Scientist: The target is RNA 2',3'-cyclic phosphodiesterase from an Acidobacteriota bacterium.

Target sequence: MKRIFAAIDISEAARQAVSAYVEILHAEFQSVRVGWEKPEKLHLTLKFFGDVDERQLENLTEAIEQTARQNLNLNLQIAEAGVFPSPARARILWLGLQEETGNLQKLNENLETECARFGFAREERNFKAHLTIARLREPQKSKELIRKHLQNDFAPLEFQATEIVIYQSELLPKGSIYKSVSRHKLK

Starting minibinder: RVREYRRLIRRYANDPELFRYYMRLFIREFYGNLDGGNRNAVRDLEQAVDDDMDLSDAESLLDDV

Computed backbone of the complex, before any changes:
Amino acid sequence: MKRIFAAIDISEAARQAVSAYVEILHAEFQSVRVGWEKPEKLHLTLKFFGDVDERQLENLTEAIEQTARQNLNLNLQIAEAGVFPSPARARILWLGLQEETGNLQKLNENLETECARFGFAREERNFKAHLTIARLREPQKSKELIRKHLQNDFAPLEFQATEIVIYQSELLPKGSIYKSVSRHKLK
Amino acid sequence: RVREYRRLIRRYANDPELFRYYMRLFIREFYGNLDGGNRNAVRDLEQAVDDDMDLSDAESLLDDV
């Protein structure tokens, strides 16, 4: 069994900009225990598949290939500072991804349709495109960090998405690493 | 139901597969319905379970509910 998700990579420039933003927050809030996301793990998740066997991996790979063939390259903007589930109960800090034409939403809908044809359950909840940058370990001590993040000081940055990547998440003693399994070009 | 998840998570604290399994089930049950079905919060918390969540982090999440 392999833990699989489909994702969009960010550009190297975007990775550097987000990493610099994270460093600013980390430096100011060193006294709070936070699971800061590693720069190499920054990504936009499209769909989690969880634990899959080899046949399921073949099926989801075909579904992702069909999705990629039907969807255009995307111009994405990193702009919005946010939290999940809510500011009062925040556990996740994120930066939002915006796409002006609606093509990212169409890609998400097509992905769910293609995956359902191969037997993968639809995600019926709202899709919110984002990059996770931190997971709060001490939420009661993190109120100032949350407030600072929500001031929305990240300068907007654009990048182009040209492929969907299938990743395997492998758990190691120091946390998970992501290994690319296959890459699927958008139109 | 929280008490049952807490007992299972503590029981399997040294079994990574079962610890993660029960933490993911807990997250889906209690966070999947709290904010109108926001799948991003559920997915991000499940990723935290996979990355390096220890027992004290899990206890903190259980205390949220």
């Amino acid at each position: 069994m392999k833990r699989i998700f489909a994702a969009i990579d960010i550009s190297e420039a975007a990775r550097q900009a987000v990493s610099a933003y994270v460093e600013i927050l980390h430096a100011e809030f060193q006294s709070v225990r936070v699971g800061w996301e590693k720069p190499e793990k920054l990504h936009l998740t499209l769909k989690f598949f969880g634990d899959v066997d080899e046949r399921q991996l073949e099926n989801l790979t075909e579904a992702i290939e069909q999705t990629a063939r039907q969807n255009l390259n995307l111009n994405l903007q990193i702009a919005e500072a946010g939290v999940f589930p809510s500011p009062a109960r925040a556990r996740i800090l994120w930066l939002g991804l915006q796409e002006e034409t609606g093509n990212l939403q169409k890609l998400n809908e097509n992905l769910e349709t293609e995956c359902a044809r191969f037997g993968f359950a639809r995600e019926e909840r709202n899709f919110k495109a984002h990059l996770t940058i931190a997971r709060l370990r001490e939420p009661q001590k993190s109120k100032e960090l949350i407030r600072k993040h929500l001031q929305n000081d990240f300068a907007p940055l654009e990048f182009q998405a040209t492929e969907i990547v299938i990743y395997q998440s492998e758990l190691l003693p120091k946390g998970s690493i992501y290994k690319s399994v296959s890459r699927h070009k958008l139109k | 139901r929280v008490r049952e998840y807490r007992r299972l998570i503590r029981r399997y604290a040294n079994d990574p597969e079962l610890f993660r399994y029960y933490m993911r089930l807990f997250i889906r049950e209690f966070y999947g319905n709290l904010d109108g079905g926001n799948r991003n919060a559920v997915r991000d918390l499940e990723q935290a379970v996979d990355d390096d969540m220890d027992l004290s982090d899990a206890e903190s999440l259980l205390d949220d509910v």

Colleague: All structures and binding outcomes here are computed predictions, not laboratory measurements.

Scientist: The first round is A48F, in the binder's third helix. The starting design has no reliable placement on the target, so the alanine has no known partner. Do we lose predicted affinity?

Colleague: No, we gain it, and the change is kept. The phenylalanine rests against target R135 and R137. An aromatic ring can stack on arginine side chains, which probably provides an anchor that alanine cannot.

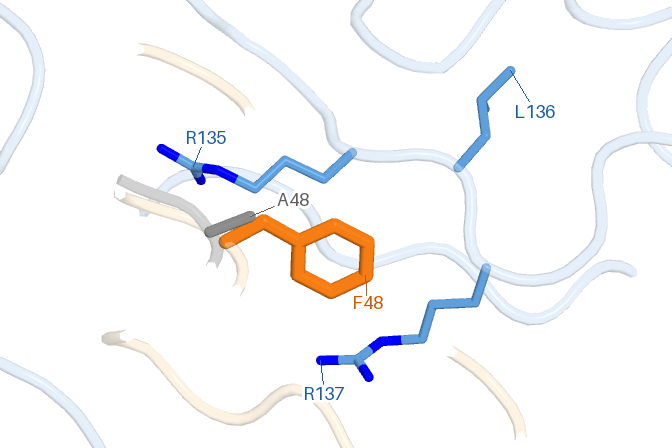
Binder change A48F beside target R135 and R137, with the old side chain gray, the new one orange and target residues blue. The close-ups each come from a single predicted structure, whose polar contacts are dashed; only those that persist from model to model count as bonds in the text.

Scientist: Next is D51Q+D54P. Binder D51, in helix 3, forms salt bridges with target K41 and R135 and a hydrogen bond to S176, despite lying near E37. Binder D54, in the following loop, pairs with target R33. Might this variant be expected to bind more poorly?

Colleague: Yes, far more poorly, and it has no dependable placement. Both negative charges are gone and proline constrains the backbone, but their effects can't be separated.

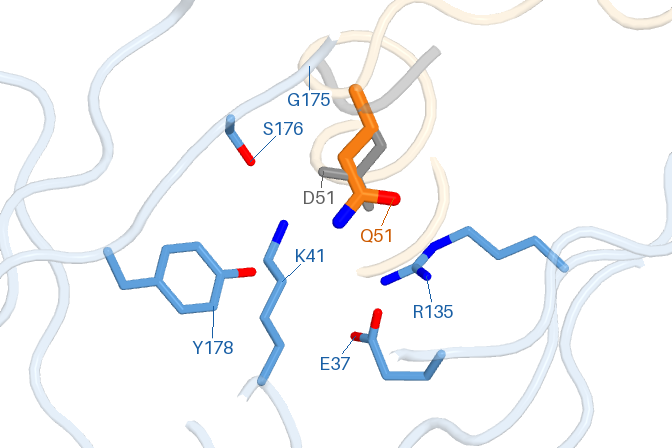
D51Q, overlaid on the earlier pose, with target K41, R135 and S176.

Scientist: Binder R43, in helix 3, forms a salt bridge with target E123. Would R43Y be preferred over the best design so far?

Colleague: No, neither is predicted to bind better, so the arginine stays. The tyrosine lies against target strand residues T45, K47 and F48, and binder E46 gains a salt bridge to target R3. These gains may just offset the lost pairing.

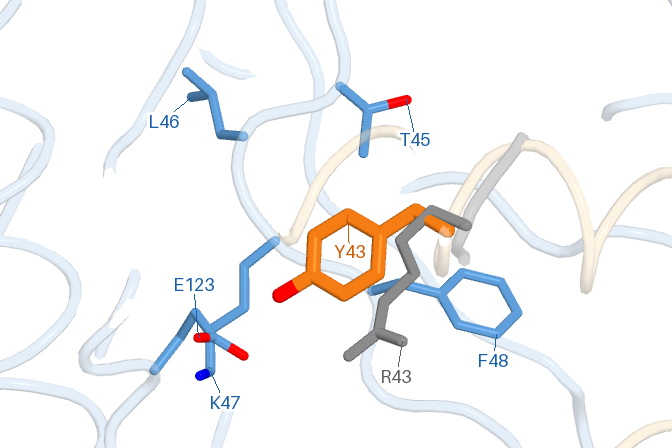
R43Y with target T45, K47, F48 and E123.

Scientist: D51V replaces only the aspartate that pairs with target K41 and R135. I need predicted binding at least equal to the best design so far. Does it clear that bar?

Colleague: No, it falls far short, with no credible binding arrangement. Valine offers neither charge nor side-chain hydrogen bonds, which this polar patch appears to need.

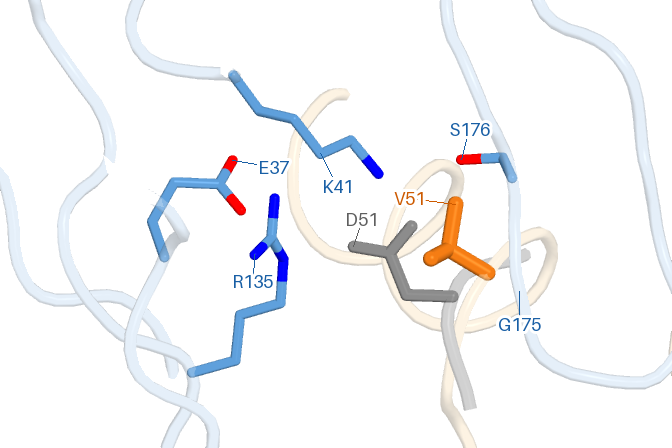
D51V, overlaid on the earlier pose, with target K41, R135 and S176.

Scientist: Binder D44, in helix 3, touches target I92 and hydrogen bonds to H130 and T132. If we make D44I, does predicted affinity drop?

Colleague: Yes, steeply, and the binder can no longer be placed reliably. Isoleucine might suit target I92, but it probably leaves the histidine and threonine without a polar partner.

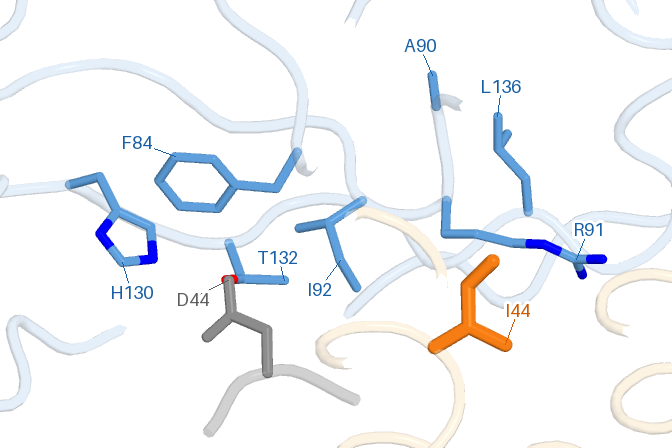
D44I, overlaid on the earlier pose, with target I92, H130 and T132.

Scientist: Now A41F+Q47E, both in helix 3. Binder A41 touches target F84, and binder Q47 hydrogen bonds to target Y178. Should we expect poorer binding?

Colleague: No, it should bind better, and both changes carry forward. The phenylalanine reaches target F84, P85, R91 and I92, plausibly covering a largely nonpolar patch. The glutamate, though near target E37, takes over the salt bridge to R135 from binder D51. Neither change can be credited alone.

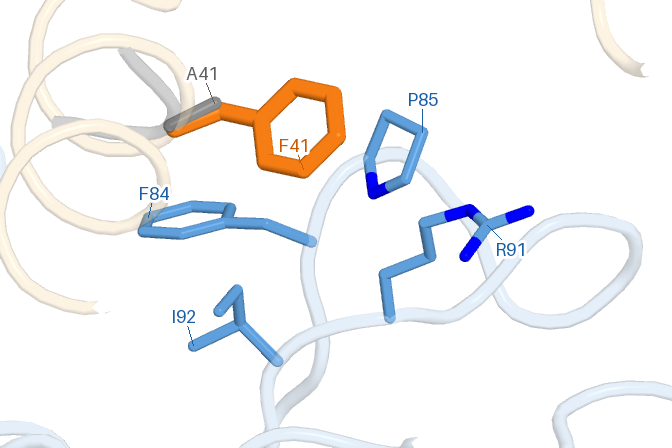
A41F with target F84, P85, R91 and I92.

Scientist: Then N38W+R39Y. Binder loop residue N38 only grazes target F84, P85 and R125. Binder R39, in helix 3, pairs with target E112, hydrogen bonds to N108 and lies along E123, R125 and F127. Would the predictions prefer this variant?

Colleague: No, they strongly favor the best design so far, and the variant finds no convincing position. The bulky rings may not fit here, though either change could be responsible.

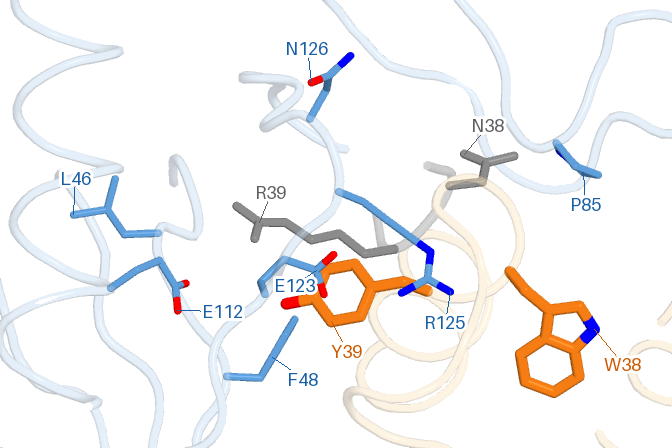
N38W+R39Y with target P85, E112, E123 and R125.

Scientist: Binder R20, in helix 2, touches target L171 and hydrogen bonds to the L172 backbone. Does R20I at least match the best design so far?

Colleague: No, its predicted binding falls short. Isoleucine still meets target L171 but cannot make the hydrogen bond, and binder D51 loses its backbone bond to target G175. The hold on that target loop may loosen.

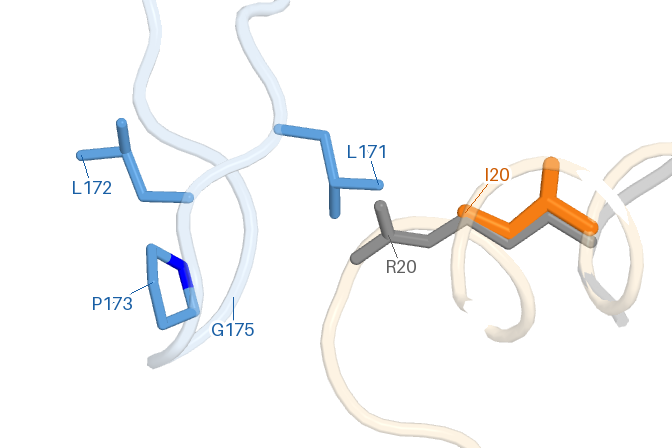
R20I with target L171, L172 and G175.

Scientist: R39S shortens the arginine that reaches target N108 and E112. Do we lose predicted affinity?

Colleague: No, it stays about level, and the change isn't adopted. Serine touches target R125 and hydrogen bonds to the N126 backbone, while binder S56 gains a bond to target R33. The arginine seems dispensable, so losing its contacts is unlikely to explain the N38W+R39Y result by itself.

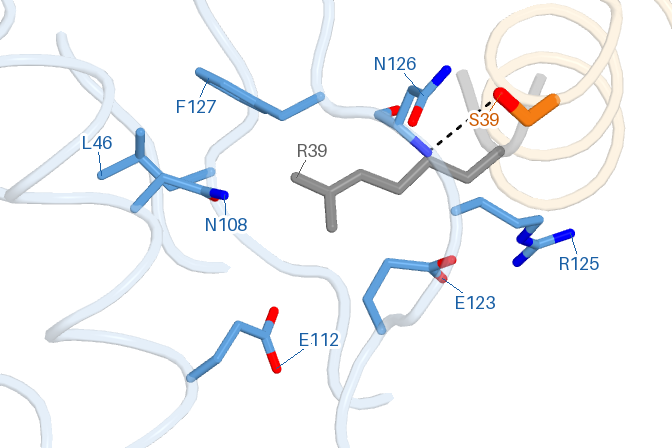
R39S with target N108, E112, R125 and N126.

Scientist: Binder L61, in helix 4, rests on target R91. Might L61Q be expected to bind more poorly?

Colleague: Yes, poorer binding is expected. Yet glutamine hydrogen bonds to target R91 and the backbones of L136 and R137, and touches P139. The contacts don't readily explain the loss. Perhaps the new bonds fail to repay the cost of taking a polar group out of water.

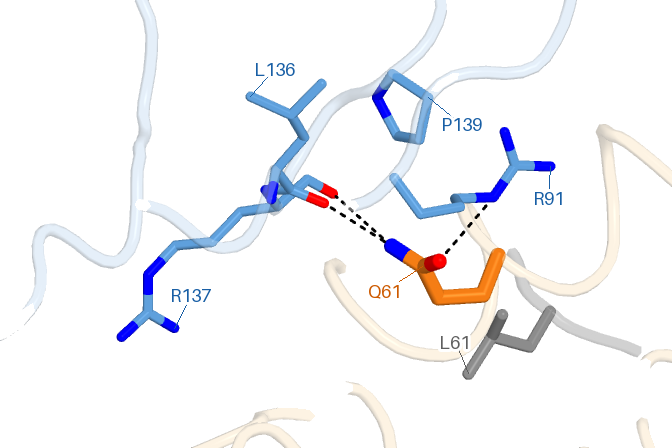
L61Q with target R91, L136, R137 and P139.

Scientist: Back to binder F48, which lies against target R135 and R137. Would F48D be preferred for engaging the target?

Colleague: No, the best design so far is predicted to bind better. Aspartate still touches target R135 and forms a salt bridge with R137, but binder D54 loses its pairing with target R33. A broad ring seems to suit these arginines more than a small opposite charge.

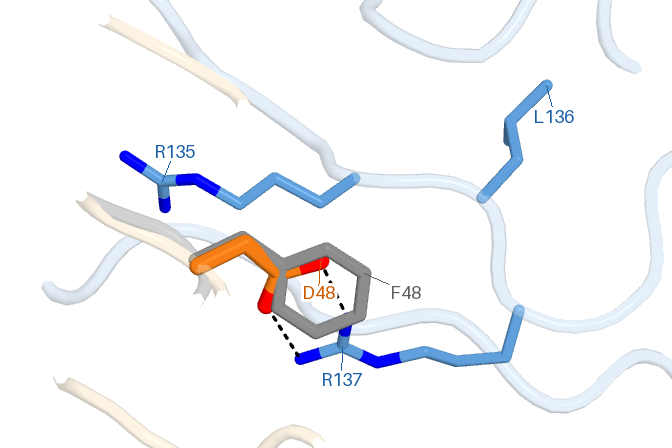
F48D with target R135 and R137.

Scientist: F48R+D51E replaces that same ring, along with the aspartate that holds target K41 and the backbone of G175 and S176. Does it clear the bar set by the best design so far?

Colleague: No, it is predicted to fall short. The new arginine touches target R135 and R137, putting like charges together. The glutamate keeps the salt bridge to target K41 but bonds to the S176 side chain instead of the loop's backbone. Repulsion or extra length could each contribute.

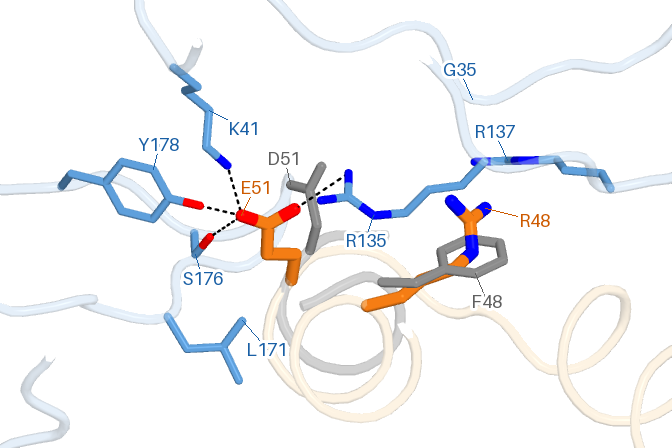
F48R+D51E with target K41, R135, R137 and S176.

Scientist: R43Y returns, now in the design carrying A41F+Q47E. Here binder R43 touches target F48 and has no salt bridge to E123. Do we lose predicted affinity?

Colleague: No, we gain it, and the tyrosine is kept. It again lies across target T45, K47 and F48, while binder R39 adds hydrogen bonds to the backbones of target E123 and N126. With no salt bridge to surrender at position 43, the ring's packing may now be a net benefit.

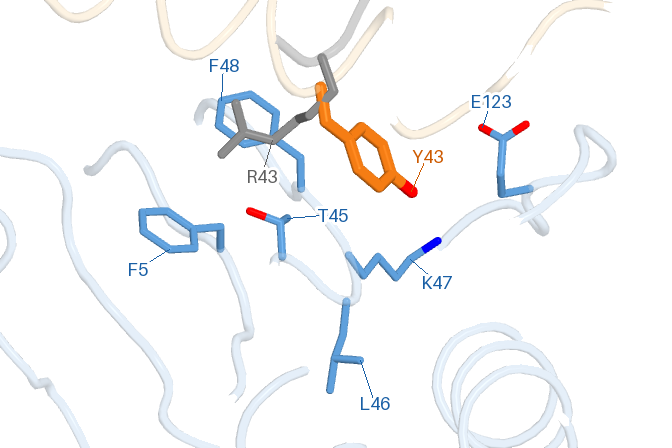
R43Y with target T45, K47 and F48.

Scientist: Binder N40, in helix 3, touches target F84, K128 and H130 and hydrogen bonds to the K128 backbone. Might N40S be expected to bind more poorly?

Colleague: No, binding should be similar, and the asparagine stays. Serine gives up contact with target H130 but keeps the rest, so a smaller polar side chain seems sufficient.

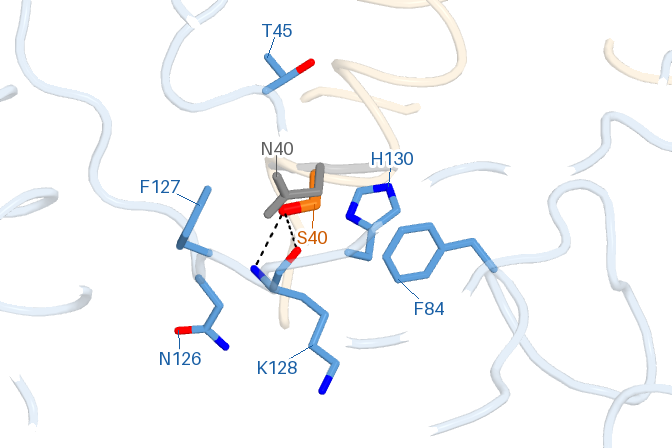
N40S with target F84, K128 and H130.

Scientist: N40S+M53L combines that change with one in the loop after helix 3, where binder M53 makes no consistent target contact. Would this variant be preferred?

Colleague: Yes, it is predicted to bind better, and both changes are kept. Serine behaves as before, and binder L34 gains contact with target P85. Since N40S alone makes little difference, M53L seems to matter, by itself or with the serine. Leucine has no steady target contact either, so any effect is probably indirect, perhaps through the loop's shape.

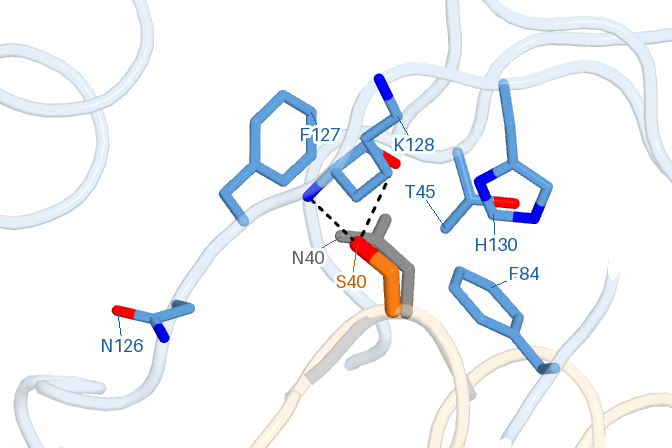
N40S with target F84, N126, K128 and H130.

Scientist: Binder D57, in helix 4, forms a salt bridge with target R137. Does D57E at least equal the best design so far?

Colleague: No, its predicted binding falls far short. Glutamate pairs with both target R33 and R137, while binder D52 loses its bridge to R137. The longer side chain may disturb this charge network, though the contacts hardly explain so large a drop.

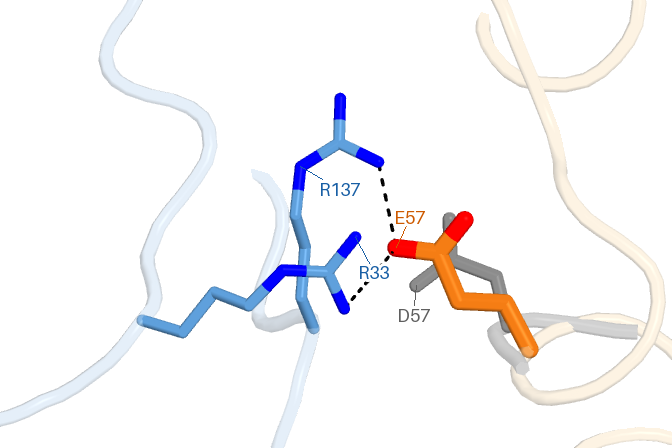
D57E with target R33 and R137.

Scientist: Which design is best overall?

Colleague: The one carrying N40S+A41F+R43Y+Q47E+A48F+M53L. It is predicted to bind far better than the start, with a confidently modelled interface.

Its sequence is: RVREYRRLIRRYANDPELFRYYMRLFIREFYGNLDGGNRSFVYDLEEFVDDDLDLSDAESLLDDV

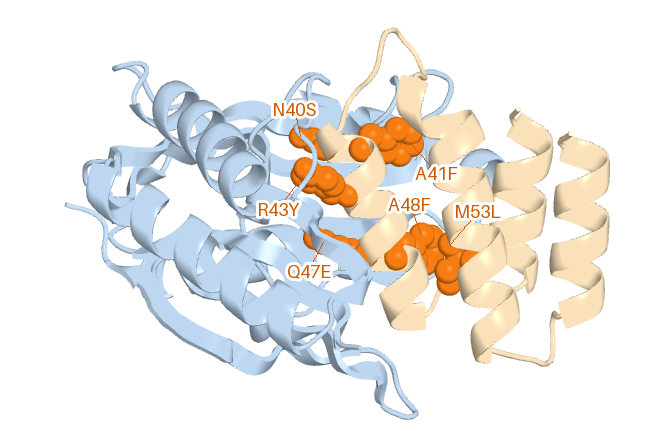
The final complex, with the target pale blue, the binder pale orange and side chains that differ from the start as orange spheres.

Scientist: So what does this target want from a binder?

Colleague: The predictions favor an interface carried by helix 3, mixing aromatic rings with well-placed acids. Binder F48 lies against target R135 and R137, and binder Y43 covers target T45, K47 and F48. Binder F41 meets the patch around target F84 and I92, though its benefit is only seen together with Q47E.

They favor aspartate at binder position 44 for target H130 and T132, at 51 for K41 and S176, and at 57 for R137. Leucine is preferred to glutamine at binder position 61, and arginine to isoleucine at 20, while 39 and 40 each tolerate serine.

They disfavor nonpolar replacements at 44 or 51, charge in place of the ring at 48, a longer acid at 57, and bulky rings at 38 and 39 together. Extra hydrogen bonds or salt bridges do not by themselves improve predicted binding.